User: The target is a putative toxin-antitoxin system toxin component, PIN family, from Chloroflexota.

Target sequence: MLLVVLDTNVLVSGLLTQKSWPAKILDLIMGDHIQVAYDDRILGEYEEVVSRPELHIPPPRMLAVIDHIELAGKFVECEPLPTEGYVDPDDIMFAEVFITSNADALITGNLRHYKPLLKQDALVLSPAQFMERFFPKQA

Starting nanobody: QLQLVESGGGLVQAGGSMRLSCAASGSIETYAMGWHRQAPGKQRELVAAIYERLTMYDDSVKGRFTISRDNTKNTVYLQMNSLKVEDTAVYYCARLDPEFPDDVEYWGQGTQVTVSS

In silico complex, binder last:
């Protein structure tokens, strides 16, 4: 079973769409083909962002996915990373969990936000790149 | 800029098979490509998409339709088997957003597929 760190933007995109690679990744998470690594900060951001009224995400859908990530996911406790090079300081928690959990990939819609990880040859992938690498044929 | 020309459409009996082709005027290798269709009185909907080795299908065609491509010929194919009357539509070849295949960057002109009972 693959272990991933899931950027909030991928979770949001997956909840808002049906025929997309973010949505397919959520299906694989709900089917236990992918496990999500997280800490309290990441889970808190998931809950805060998906609950924003302007996103119009149906509450049963958001709760099902977030509850599954919490229940079936991998909770970790992280050491801080240097903040140098991160475009958005709020993204460093995903990098910290990625390194601490030894996840197979970090999945994000904003690859450039993780330049320090990319410089270390870490596997930071868009949803389509992740699917191509690990699930190229769903048959 | 990019030209997409569909061919292979026509009339077919229910249960039959048909293969659509889409010739691109330029390289398609690095792009997401696919097929949308528009049935009478309905909106265009994604039928199938291909990006690298990834494929995605609408649930109504899964197991019956197969998308493929030949990058050396800049051509995308849709093999349609076990056709049903509800598959009757104009089929559009398209270059798609790789993350969100419902988002179309370029449309072809479309080819009519009519499935008779």
């Amino acid at each position: 079973m693959l272990l991933v760190v899931l950027d909030t933007n991928v979770l949001v995109s997956g909840l808002l769409t049906q025929k997309s690679w973010p949505a397919k990744i959520l299906d694989l998470i709900m089917g236990d083909h992918i496990q999500v690594a997280y800490d309290d900060r990441i889970l808190g951001e998931y809950e805060e962002v998906v609950s924003r009224p302007e996103l119009h995400i149906p509450p049963p859908r958001m709760l099902a996915v977030i509850d599954h990530i919490e229940l079936a996911g991998k909770f970790v406790e992280c050491e801080p990373l240097p903040t140098e090079g991160y475009v958005d300081p709020d993204d460093i928690m995903f990098a910290e969990v990625f390194i601490t959990s030894n996840a197979d990939a970090l999945i994000t819609g904003n690859l450039r936000h993780y330049k320090p990880l990319l410089k270390q040859d870490a596997l930071v992938l868009s949803p389509a790149q992740f699917m191509e690498r690990f699930f190229p044929k769903q048959a | 800029q990019l030209q997409l020309v569909e061919s292979g459409g026509g009339l077919v009996q229910a249960g039959g098979s048909m293969r659509l082709s889409c010739a691109a005027s330029g390289s398609i290798e690095t792009y997401a490509m696919g097929w949308h269709r528009q049935a009478p009185g309905k909106q265009r909907e994604l039928v199938a998409a291909i990006y690298e080795r990834l494929t995605m299908y609408d649930d109504s065609v899964k197991g019956r339709f197969t998308i493929s491509r030949d990058n050396t010929k800049n051509t995308v194919y849709l093999q349609m088997n076990s056709l049903k009357v509800e598959d009757t539509a104009v089929y559009y070849c398209a270059r798609l957003d790789p993350e969100f295949p419902d988002d179309v960057e370029y449309w072809g002109q479309g080819t009519q597929v009519t499935v008779s009972s």

Reply: Every structure and binding outcome here comes from computation rather than experiment.

User: Numbering each chain sequentially, what does M to R at position 56 do in the binder's CDR2?

Reply: The predicted effect is negative. Binder M56 rests against target K19, S20 and W21, whereas the arginine variant has no reliable pose. A positive charge probably suits this spot beside a lysine less well than a nonpolar chain does.

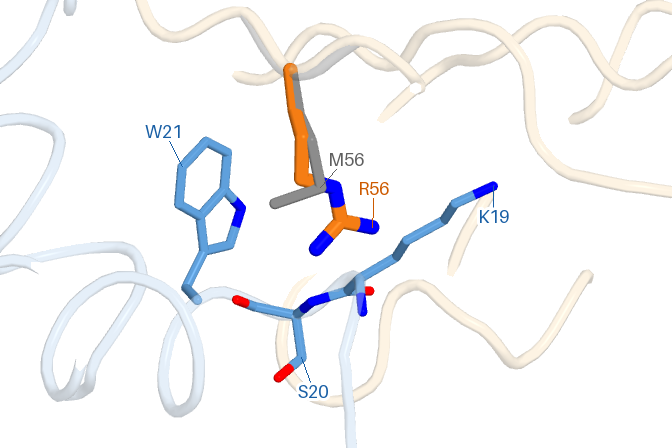
M to R at position 56, overlaid on the parent pose, with the old side chain gray, the new one orange and target K19, S20 and W21 blue. Only one of the repeated predictions is pictured each time, with dashes for its possible hydrogen bonds; the discussion ignores those that don't recur across predictions.

User: What about F to D at position 100, in CDR3?

Reply: It underperforms in silico. The ring of binder F100 lies against target S13, T17, S20 and P22. The variant cannot be placed confidently, perhaps because a small, charged aspartate cannot cover that surface.

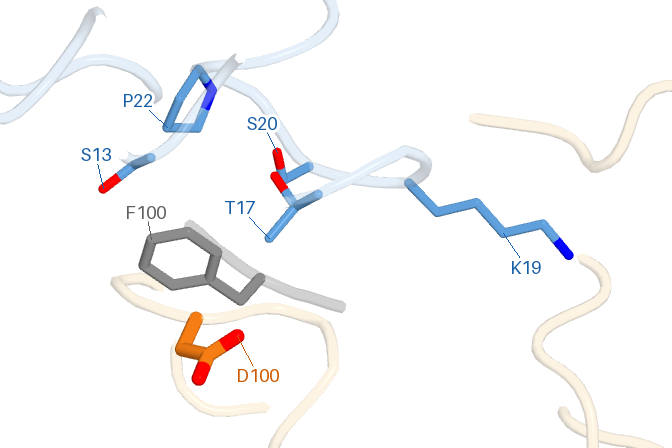
F to D at position 100, overlaid on the parent pose, with target S13, T17, K19, S20 and P22.

User: And P to E at position 98, in the same loop?

Reply: This substitution is predicted to be harmful. Binder P98 hydrogen-bonds to target W21 through its backbone, and the variant has no convincing pose. Glutamate could offer the same bond, so the loss may instead reflect proline's role in shaping the loop.

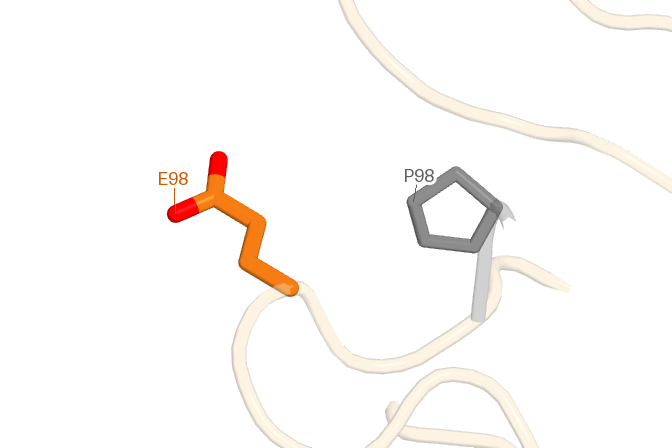
P to E at position 98, overlaid on the parent pose, with no target residue near enough to draw.

User: How does D to Y at position 102, also in CDR3, fare?

Reply: It underperforms in silico. Binder D102 only grazes target K19, and with tyrosine the binding mode becomes uncertain. Removing an acid near that lysine, or adding bulk, may be responsible.

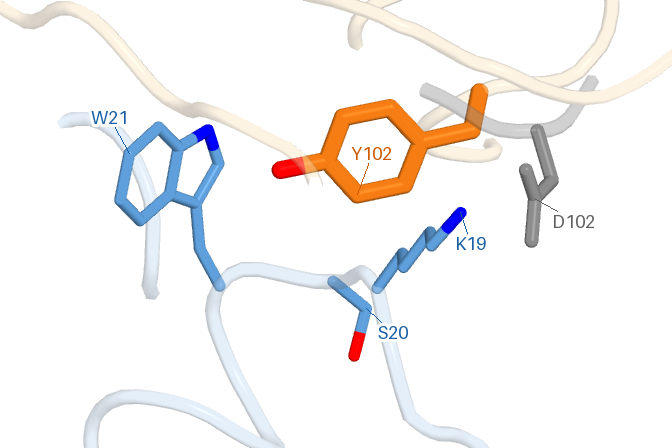
D to Y at position 102, overlaid on the parent pose, with target K19, S20 and W21.

User: Next door, what happens with P to R at position 101?

Reply: The predicted effect is negative, so the starting design remains the parent sequence. Binder P101 brushes target K19 and S20, while the variant lacks a dependable pose. Arginine may loosen CDR3 or repel the lysine.

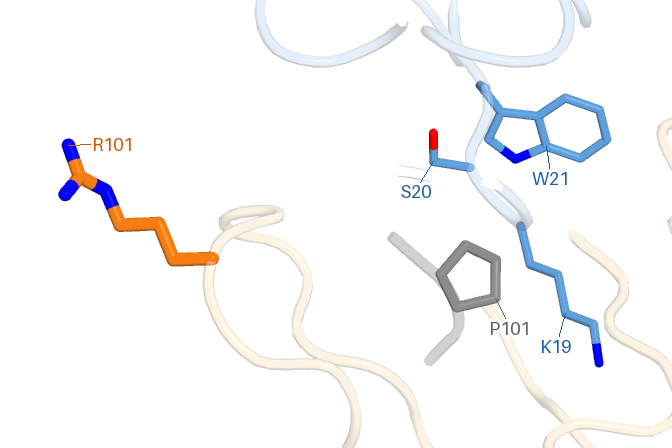
P to R at position 101, overlaid on the parent pose, with target K19, S20 and W21.

User: What does D to E at position 102 do?

Reply: This variant outperforms by a wide margin in silico and becomes the parent sequence. Where binder D102 hardly reaches target K19, E102 packs against it. The extra methylene plausibly improves reach while keeping the complementary charge that tyrosine lacks. Binder M56 also gains contact with target K24.

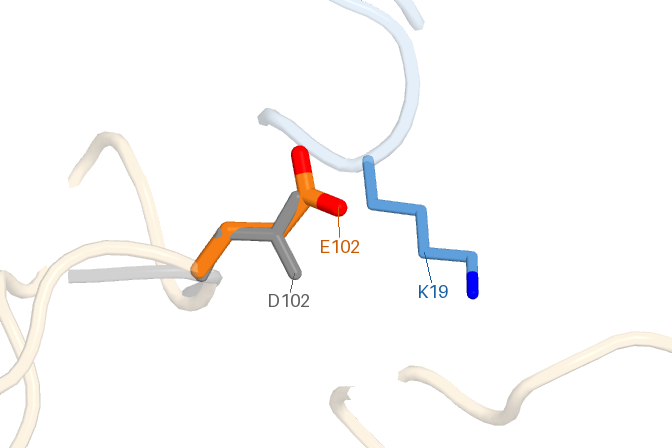
D to E at position 102, with target K19.

User: On that background, how about F to Y at position 100?

Reply: It is predicted to be harmful. Binder Y100 keeps the ring's contacts with target S13, T17, S20 and P22 and adds a hydrogen bond to S13. That bond may not repay the cost of accommodating the hydroxyl and stripping away its water.

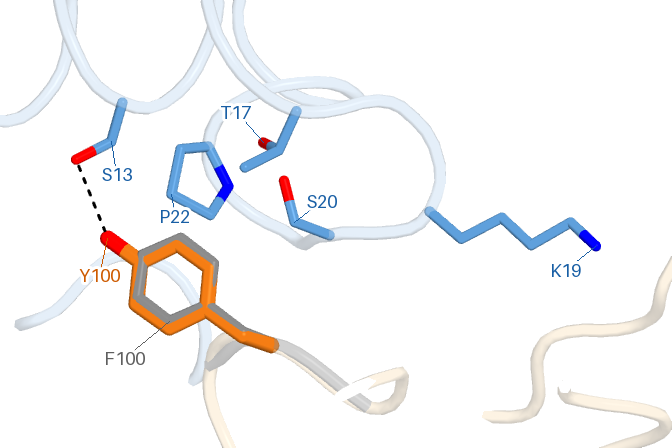
F to Y at position 100, with target S13, T17, K19, S20 and P22.

User: And E to L at position 99, in CDR3?

Reply: The predicted effect is strongly negative. Binder E99 shares a backbone-to-backbone hydrogen bond with target W21, touches P127 and A128, and hydrogen-bonds to S126 and the A128 backbone. The variant has no trustworthy pose, probably because leucine's side chain cannot accept hydrogen bonds.

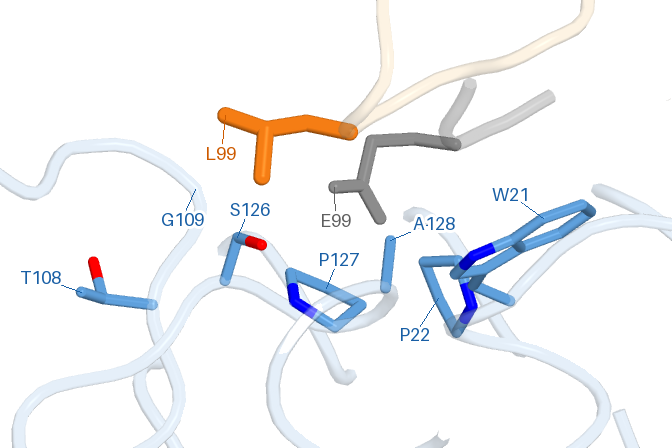
E to L at position 99, with target residues including W21, S126, P127 and A128.

User: What about E to M at position 99?

Reply: It also underperforms badly in silico. No reliable pose replaces glutamate's arrangement with target W21, S126, P127 and A128. Methionine is similarly long and flexible, which suggests that the carboxylate is what matters.

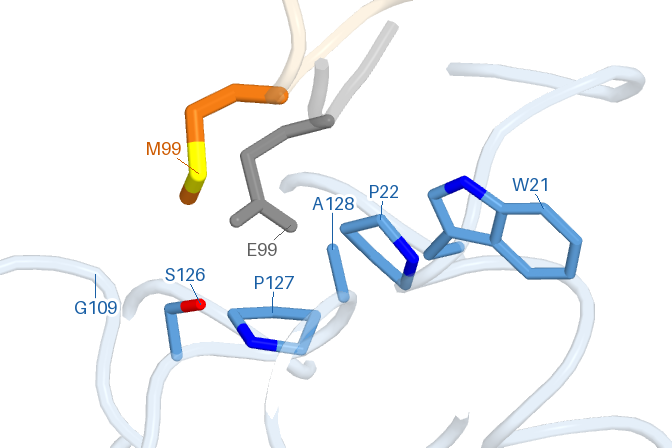
E to M at position 99, overlaid on the parent pose, with target residues including W21, S126, P127 and A128.

User: In CDR2, what comes of E to Y at position 52?

Reply: It is predicted to be helpful, and Y52 joins E102 in the parent sequence. Binder E52 makes only marginal contact with target E132, whereas tyrosine settles against it. The likely benefit is trading an acid near another acid for a neutral ring with a broad packing surface.

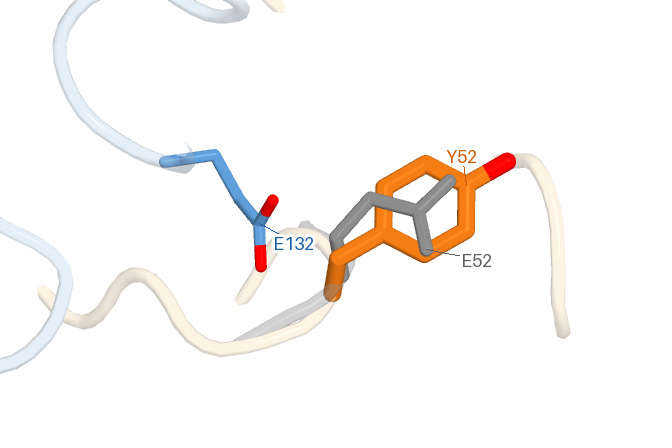
E to Y at position 52, with target E132.

User: How does E to D at position 99 fare?

Reply: The predicted effect is positive, so D99 is carried forward. It keeps the hydrogen bonds to the backbones of target W21 and A128 and still touches P127, but gives up the S126 bond and the packing against A128. Elsewhere, binder L46 stops packing against target K19, and binder M56 against target K24.

These losses do not explain the gain. Possibly the shorter acid fits more comfortably at the start of the target helix, where exposed backbone NH groups favor a carboxylate.

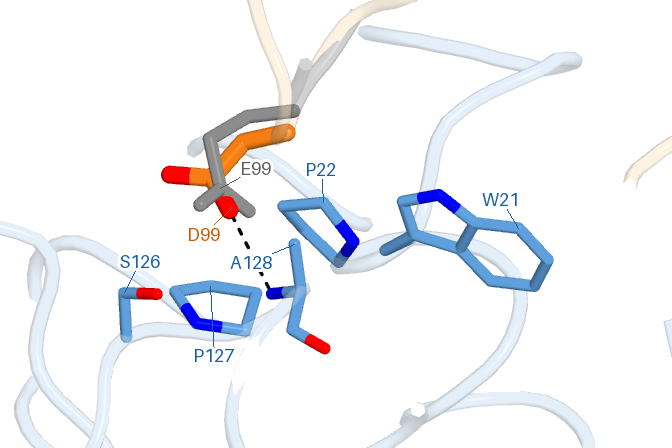
E to D at position 99, with target W21, P22, S126, P127 and A128.

User: What about F to H at position 100?

Reply: This is predicted to be very harmful. Binder H100 hydrogen-bonds to target S13 and stays against S20 and P22, but loses phenylalanine's packing with S13 and T17. Taken with aspartate and tyrosine, this suggests that nonpolar coverage matters more here than a polar bond.

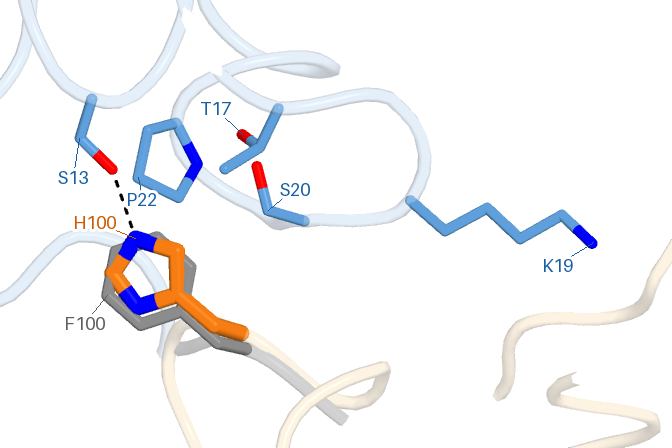
F to H at position 100, with target S13, T17, K19, S20 and P22.

User: And M to I at position 56?

Reply: The variant underperforms in silico. Binder M56 spans target K19, S20 and W21, while I56 reaches only W21. Being nonpolar is apparently not enough, and methionine's longer, unbranched shape seems to count too.

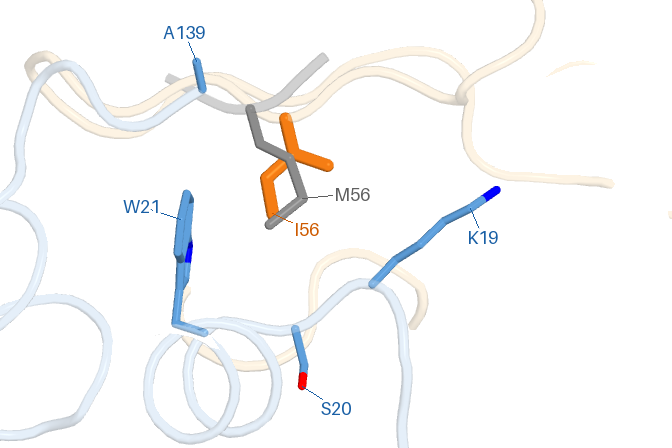
M to I at position 56, with target K19, S20, W21 and A139.

User: What does T to I at position 55, in CDR2, do?

Reply: It is predicted to be harmless, with essentially no change, and the parent sequence keeps threonine. Binder T55 skims target W21, P136 and A139, and I55 adds only a glancing touch on Q138. The position seems too peripheral for this swap to matter.

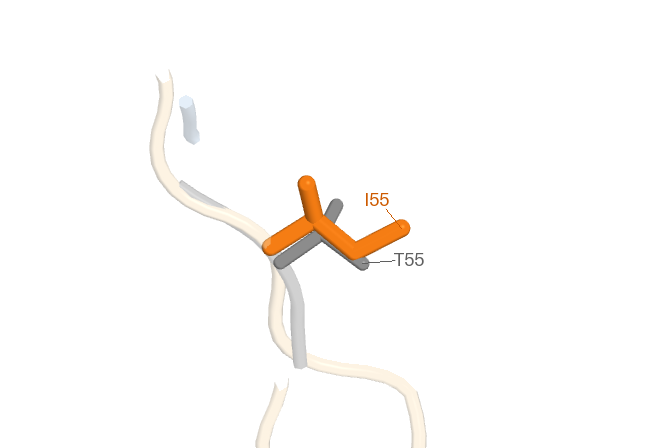
T to I at position 55, with no target residue near enough to draw.

User: How about D to V at position 99?

Reply: The predicted effect is strongly negative. Binder D99 bonds to the backbones of target W21 and A128, but the valine variant cannot be placed with confidence. Like leucine and methionine, valine lacks the carboxylate this site appears to need.

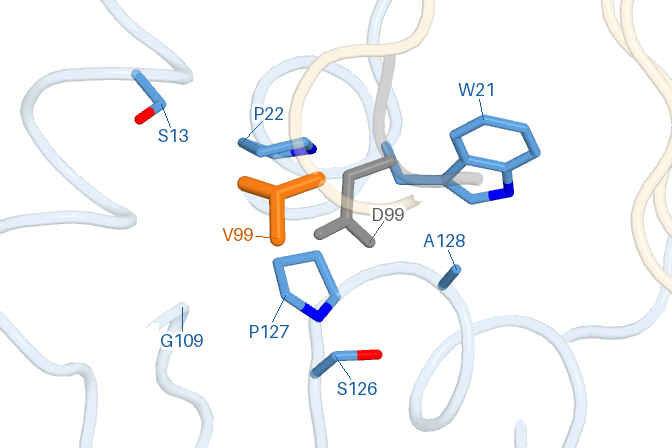
D to V at position 99, with target residues including W21, S126, P127 and A128.

User: Which design ranks best overall?

Reply: The one combining E to Y at position 52, E to D at position 99 and D to E at position 102. It far outperforms the start in silico, and its interface is confidently predicted.

Its sequence: QLQLVESGGGLVQAGGSMRLSCAASGSIETYAMGWHRQAPGKQRELVAAIYYRLTMYDDSVKGRFTISRDNTKNTVYLQMNSLKVEDTAVYYCARLDPDFPEDVEYWGQGTQVTVSS

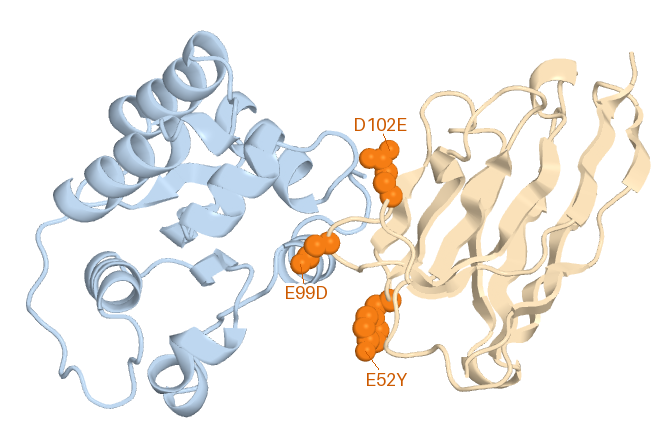
The whole final complex, with the target pale blue, the binder pale orange and side chains that differ from the start as orange spheres.

User: What does this target want from a binder?

Reply: In CDR3, the predictions favor an acid at 99, preferably aspartate, against the target's A128 backbone, and phenylalanine at 100 across target S13, T17, S20 and P22. They also favor glutamate at 102, long enough to reach target K19, and keeping the prolines at 98 and 101.

In CDR2, they favor tyrosine at 52 against target E132 and methionine at 56 along target K19, S20 and W21. Other binder residues carry the modelled interface too, though no variant tests them. Y51 touches target A128, while R53 and D58 form salt bridges with target E132 and K19 respectively. Nonpolar L54 nestles among target W21, A128, M131, E132 and P136.

The predictions argue against nonpolar side chains at binder position 99, polar replacements at 100 even when they add a hydrogen bond, tyrosine at 102, isoleucine at 56, and arginine at 56 or 101, close to the target's K19.